A tyrosine sits among alanines, a leucine and glutamates on a helix near the C-terminus of MraZ, a transcriptional regulator, here from Asticcacaulis. That helix and the strands beside it form the site for our nanobody.

Target sequence: MFLSTHEKQLDAKRRLLVPQDFRAAAMVPFDGMDGFDGLYAFALRSLGCVECGGPQFFSHYKKIVDAQPFGSAPRRILEARIFGDMAKLNFDSAGRMTLPDALCEQFGLKDAVLLVGLYDRFQIWSPEAYAAHLATQEAELSGVLTELGL

Starting nanobody: QVQLQESGGGLVQPGGSLRLSCAASGDILIIYRAGWYRQAPGHQRELVAVKLYAQDPEYTESVKGRFTISRDNARKMVYLQMNSLKPEDTAVYYCNAKVLPRRSGTIIQGSYWGQGTQVTVSS

Here is the predicted structure of the unmutated complex.
Amino acid sequence: MFLSTHEKQLDAKRRLLVPQDFRAAAMVPFDGMDGFDGLYAFALRSLGCVECGGPQFFSHYKKIVDAQPFGSAPRRILEARIFGDMAKLNFDSAGRMTLPDALCEQFGLKDAVLLVGLYDRFQIWSPEAYAAHLATQEAELSGVLTELGL
Amino acid sequence: QVQLQESGGGLVQPGGSLRLSCAASGDILIIYRAGWYRQAPGHQRELVAVKLYAQDPEYTESVKGRFTISRDNARKMVYLQMNSLKPEDTAVYYCNAKVLPRRSGTIIQGSYWGQGTQVTVSS
């Protein structure tokens, strides 16, 4: 499982050290799909972040595509948008992964980045984008926490 | 450890101006919400002005056009410029900030308050 928020630095080669617990969680097999020494990364344009995970995370997006009739126009659009844009990233021997240039440019990922654990996945944010995200959700977050006694 | 310290309060005549400052110290990566609140004797604490990251500021109706919230992200400072002050602006003014702390580990989006600074507007 992916827990906690981590601040990490991107180096000049766009590599970042993924926390050991996140690397372990990304390798967990799911629904007949084996893990590998890496993770899947998806450009979550609606939030402005990169969303990452292992086989369970991938299976979630596959389920969205599979909900459309095979060969239909909506399905072809989702296949291209989801699977065509999903990256499969390997960890190196030190536990780092290299972010593609396109993702870093698209989401302003440079220098400091935040890895935000969400239990079954995590997200990569620039600090500025994450601050803006939290700001837009301020009233809703406060209300939900109050109702749950948190 | 994040701490907030207000300054700039005092006694001023009606029509006068004051600039309140709020200094945030500690391991702060970014402030995503800054606010000024006030509390007069016998009243509940009320929001005066709020500045959300990358958004326009918002003000309670009674201070619109007279007060301006601003901030300096590099210095971790929050300001309230108060012009055309009225006796009904008399209160203790509190700074509030919600921050992303600089650390690894458990997510705690911290909300922090200063101790307050007295503003008195009287003839």

The structures and every effect on binding come from prediction, so they are informed guesses rather than measurements. Numbering runs sequentially along each chain, without an antibody scheme.

The tyrosine is Y130, on a target helix running from about P127 to E138, with T5, E7 and L114 on the strands. The binder's CDR1 and CDR2 lie mainly against the helix, while CDR3 reaches both helix and N-terminal strand. The starting nanobody is our first working design.

## Round 1: L29F and Y53K

The binder's L29 rests against target E7, L114 and P127, and its Y53 covers E128, A131 and A132. Carrying both changes, the predicted complex appears far less stable than the working design. No reliable binding mode emerges. Phenylalanine may crowd its site, or lysine may cover the alanines poorly.

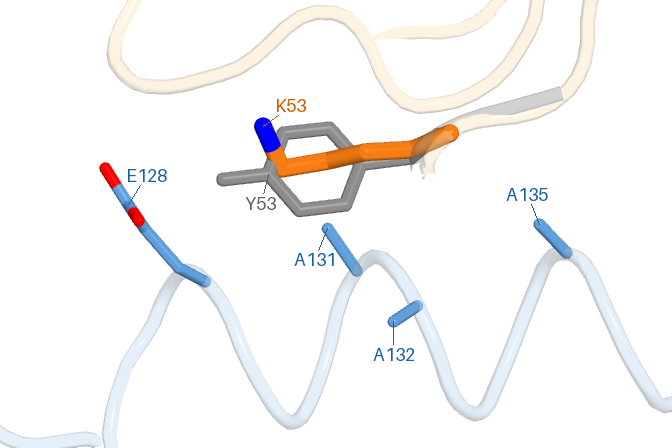
Y53K beside E128, A131, A132 and A135, with the old side chain gray, the new one orange and target residues blue. Here and below, any dashes link polar atoms that lie close in one sampled model; the discussion ignores those that don't recur across predictions.

## Round 2: Y32R

Y32, in CDR1, lies against target A131 and L134. Y32R is predicted to strongly disfavor complex formation. The binder cannot be placed with confidence, probably because a flexible, charged side chain replaces a ring on a nonpolar patch.

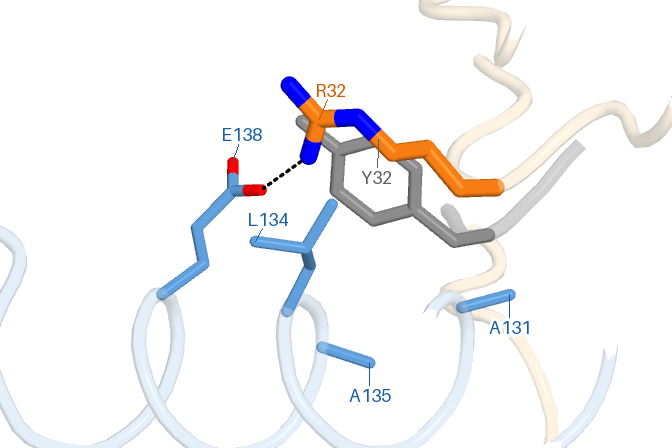
Y32R near target A131, L134, A135 and E138.

## Round 3: L52I

L52, in CDR2, touches target A135. The prediction flags L52I for a possible large affinity loss. The docking becomes uncertain. Hydrophobicity is preserved, so I suspect shape: isoleucine branches closer to the backbone.

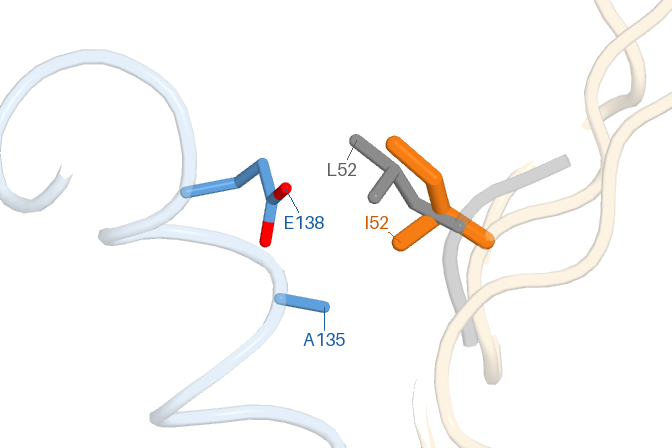
L52I near target A135 and E138.

## Round 4: I30R and Y53R

The binder's I30 and Y53 both meet target E128 and A131, and Y53 also reaches A132. Introducing the two arginines sharply decreases predicted affinity. No dependable arrangement remains. Any attraction to E128 apparently cannot repay the lost nonpolar cover, though neither change is isolated.

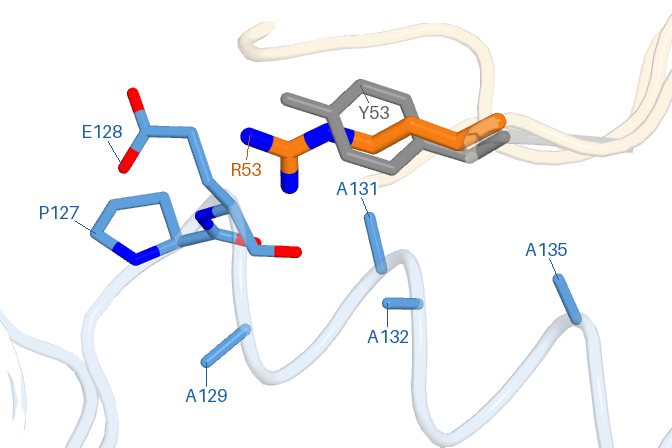
Y53R laid onto the earlier design's pose, near target E128, A131 and A132.

## Round 5: Y53N and G105H

Y53 covers the helix around target A131, while G105 in CDR3 hydrogen-bonds to T5, backbone to backbone. For this variant, predicted binding deteriorates severely. Its placement is unresolved. Asparagine offers less surface, and histidine may restrict a loop that relies on glycine's flexibility.

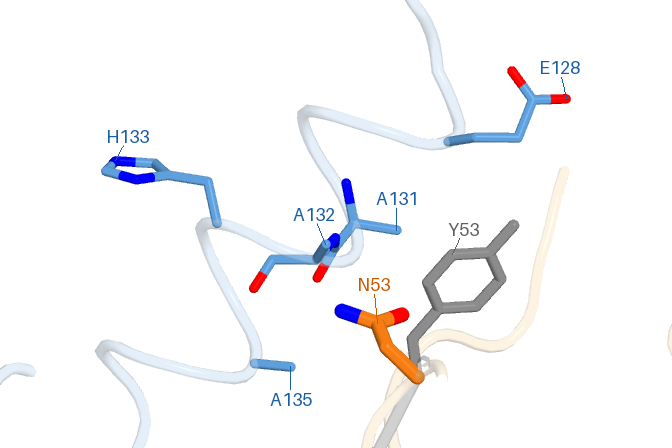
Y53N laid onto the earlier design's pose, near target E128, A131 and A132.

## Round 6: L52E

We return to the binder's L52, against target A135. Grafting L52E onto the working design greatly loosens its modelled grip. No convincing complex forms. A carboxylate plausibly suits neither the alanine's methyl group nor nearby E138.

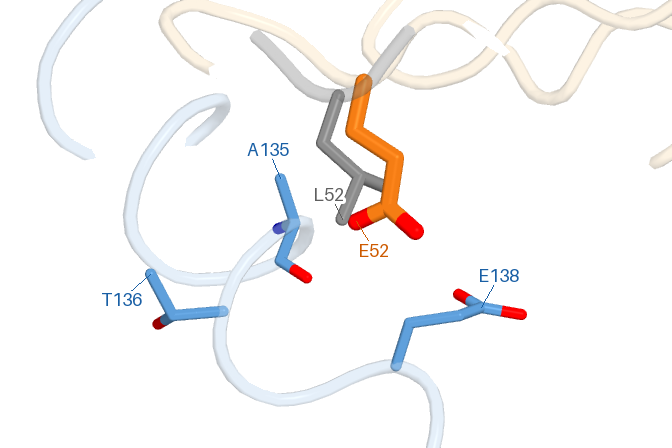
L52E near target A135, T136 and E138.

## Round 7: Y53N

This time only Y53, over target E128, A131 and A132, changes. Carrying Y53N, the predicted complex appears much less stable. The binder again has no settled position, so this change could account for round 5 alone. The small alanines probably need a broad partner.

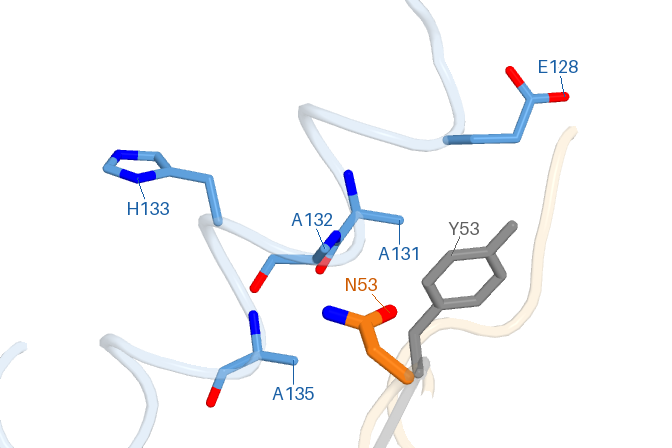
Y53N laid onto the earlier design's pose, beside target E128, A131 and A132.

## Round 8: I30M and R103N

I30 in CDR1 contacts target E128 and A131, whereas R103 in CDR3 only grazes T5 and E7. Together, the changes are predicted to favor complex formation, and both enter the working design. M30 rests on A131, and N103 makes no lasting contact. Methionine may adapt better to the helix, or asparagine may suit the loop, but the contacts do not settle it.

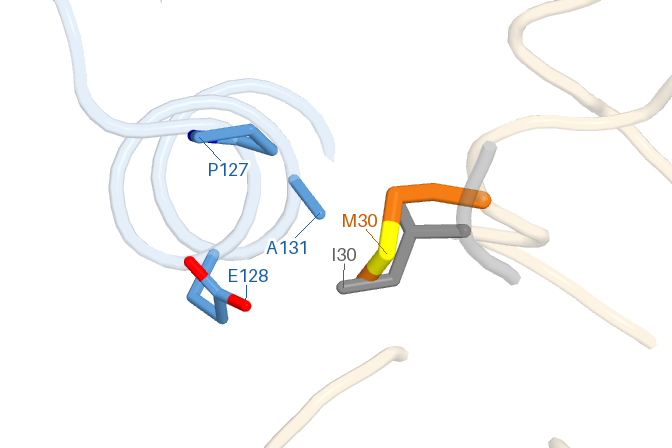
I30M near target P127, E128 and A131.

## Round 9: R102K and G105D

The binder's R102 forms a salt bridge with target E7, whose backbone now bonds to that of G105. The pair is flagged for a possible large loss in predicted affinity. K102 touches E7 without the bridge, and D105 makes a backbone hydrogen bond with H6 instead. Lysine may not reproduce arginine's geometry, and aspartate brings like charge near E7.

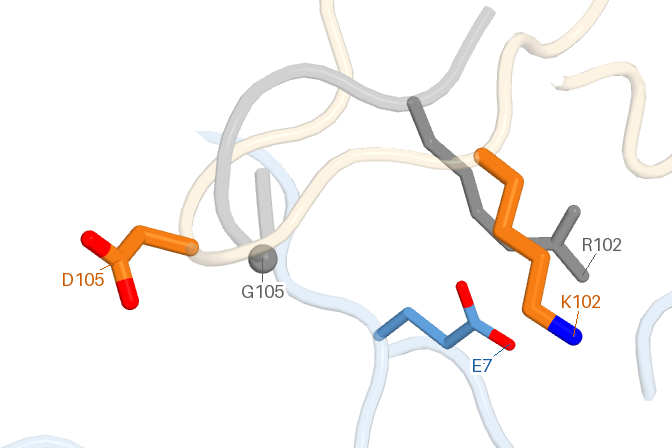
G105D and R102K near target E7.

## Round 10: Y32R and G105N

Y32 now touches target A131, L134 and E138, and G105 bonds to E7's backbone. Introducing these changes greatly decreases computed affinity. No trustworthy docking results. Y32R already did this alone in the starting design, so we learn little about G105N.

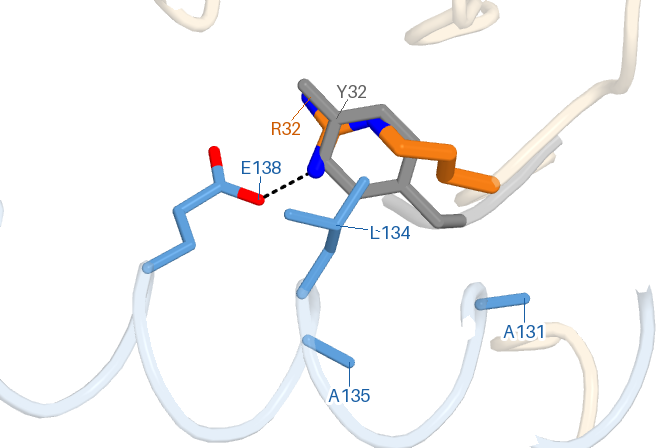
Y32R beside target A131, L134, A135 and E138.

## Round 11: L52M and Y53W

In CDR2, L52 meets target A135 and E138, and Y53 covers E128, A131 and A132. For this variant, binding is expected to deteriorate badly. Both replacements keep those partners, but the binder's L100 loses L134 and R102 no longer lies against E7. The larger side chains may shift the binder enough to unseat CDR3.

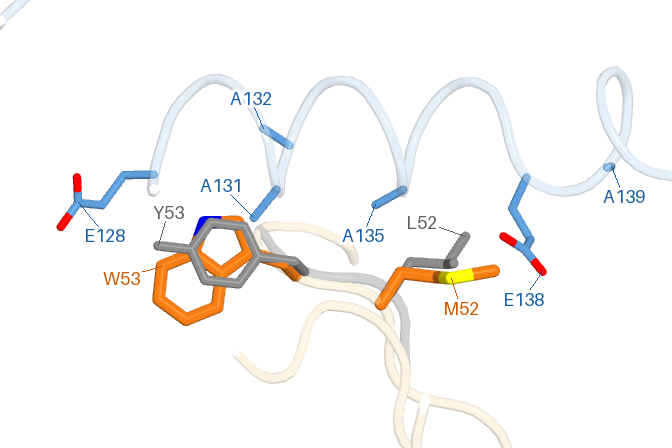
Y53W and L52M near target E128, A131, A132, A135 and E138.

## Round 12: R102Y

R102 lies against target E7 and pairs with its charge. Grafting R102Y onto the working design loosens its predicted grip severely. Tyrosine still touches E7 but cannot form the salt bridge. With round 9, this suggests that the bridge matters more than mere contact.

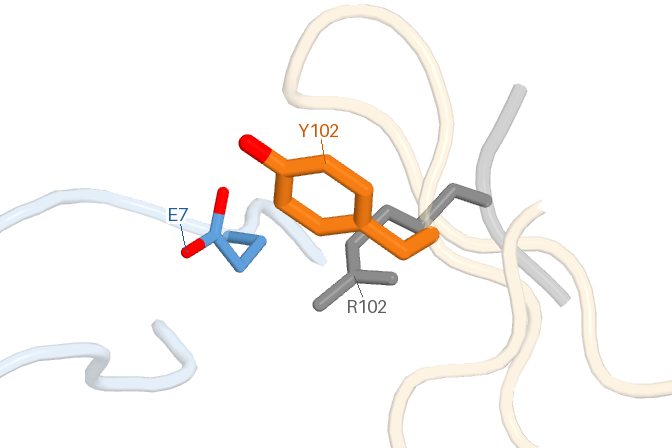
R102Y beside target E7.

## Round 13: A34G

A34, in CDR1, has no persistent target contact. Carrying A34G, the modelled complex appears about as stable as the working design, which keeps its alanine. Glycine makes no contact either, so the methyl group probably contributes little to the interface.

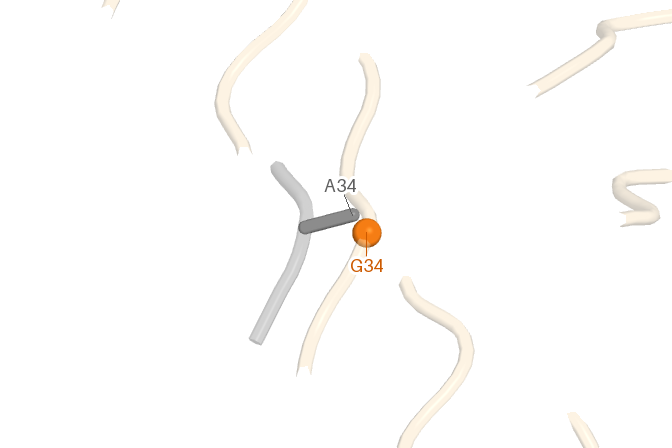
A34G, with no target residue close enough to draw.

## Round 14: P101A

P101, in CDR3, also has no regular partner on the target. P101A is predicted to favor complex formation, and it joins the working design. Alanine itself stays clear, but the binder's R33 gains a salt bridge to E138 and I107 now meets E7. Meanwhile L29 leaves P127, G105 loses its backbone bond, and R102 stops lying against E7 while keeping its bridge. Removing proline's constraint presumably lets the loop resettle.

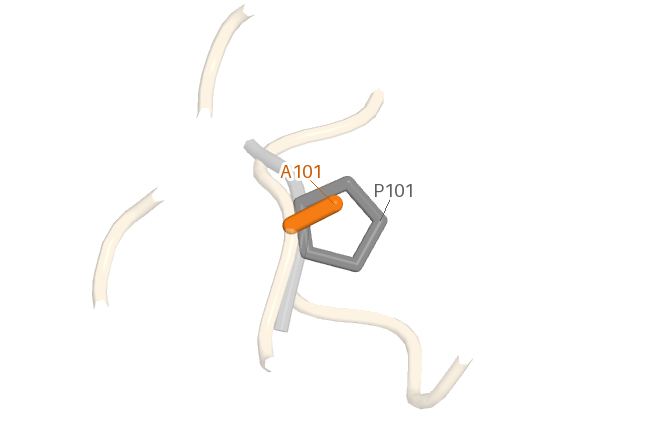
P101A, with no target residue near enough to show.

## Round 15: Q109F

Q109, in CDR3, now hydrogen-bonds to target Y130 and touches L134. The prediction flags Q109F for a possible affinity loss. Phenylalanine keeps L134 but gives up the hydrogen bond, and the binder's R33 loses its bridge to E138. Extra nonpolar surface seems a poor trade for the amide.

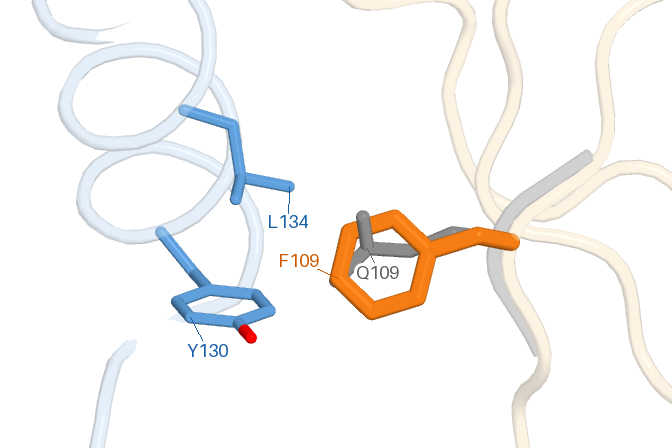
Q109F near target Y130 and L134.

## Round 16: Y32W and L52I

The binder's Y32 contacts target A131 and L134, and L52 contacts A135 and E138. Introducing both changes decreases predicted affinity. W32 spreads onto A135 and E138, and M30 gains P127, but I52, R33 and K98 no longer lie against E138. Tryptophan may crowd its neighbours, although L52I was already unfavorable alone in the starting design.

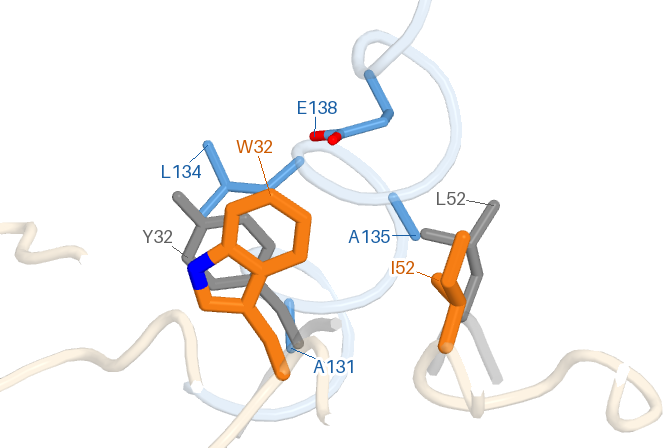
Y32W and L52I near target A131, L134, A135 and E138.

## Round 17: L100H and G105R

In CDR3, L100 sits against target Y130 and L134, while G105 now just brushes H6 and E7. For this variant, modelled binding deteriorates sharply. Both replacements keep those neighbours, and the binder's Q55 gains a hydrogen bond to T136. However, R33 loses its bridge to E138 and Q109 its bond to Y130. Polar histidine may disturb this nonpolar patch, or arginine may strain the loop.

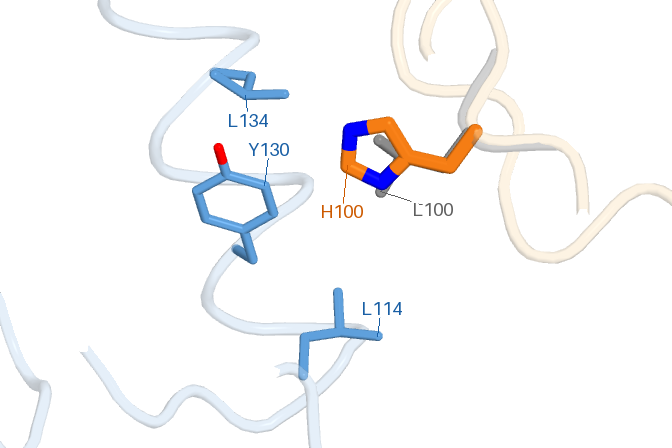
L100H near target L114, Y130 and L134.

## Round 18: Y32D and L100V

The binder's Y32 and L100 share target L134, with A131 and Y130 as their respective other partners. Grafting both changes onto the working design greatly loosens its predicted grip. No credible placement survives. Both side chains shrink and one becomes charged, probably leaving L134 poorly covered.

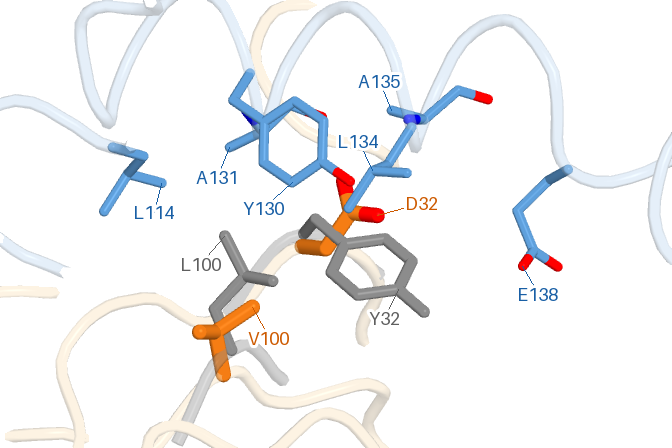
Y32D and L100V laid onto the earlier design's pose, near target Y130, A131, L134 and E138.

## The resulting design

The best design is that of round 14, carrying I30M, R103N and P101A. It is predicted to bind far better than the start, with a confidently modelled interface.

Final sequence: QVQLQESGGGLVQPGGSLRLSCAASGDILMIYRAGWYRQAPGHQRELVAVKLYAQDPEYTESVKGRFTISRDNARKMVYLQMNSLKPEDTAVYYCNAKVLARNSGTIIQGSYWGQGTQVTVSS

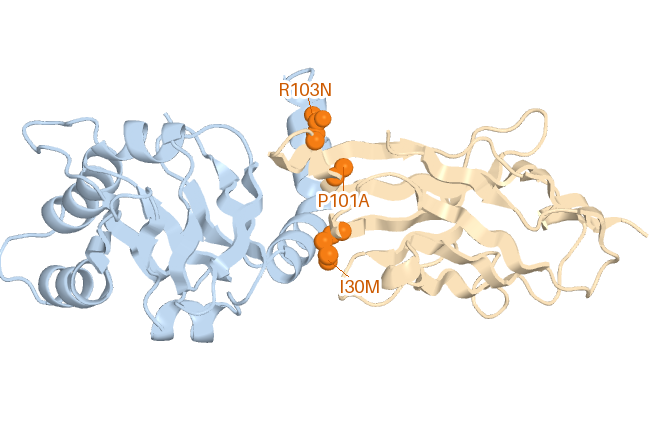
The whole final complex, with the target pale blue, the binder pale orange and side chains differing from the start as orange spheres.

## What this target wants

The predictions favor well-fitted nonpolar cover for the helix. That means binder Y32 over target A131 and L134, Y53 over A131 and A132, L52 against A135, and L100 against Y130 and L134. M30 and L29 extend the cover to A131 and L114.

Around this patch, they favor specific polar partners: R102 for target E7, R33 and K98 for E138, and Q109 for Y130, with I107 bonding to T5's backbone. Alanine is preferred to proline at binder position 101, apparently through the loop's shape.

They disfavor charged or small polar replacements at binder positions 32, 52 and 53, and losing the arginine at 102. Bulkier rings and replacements for G105 also fared poorly, though apart from Q109F and R102Y these came in pairs, so their individual costs remain uncertain.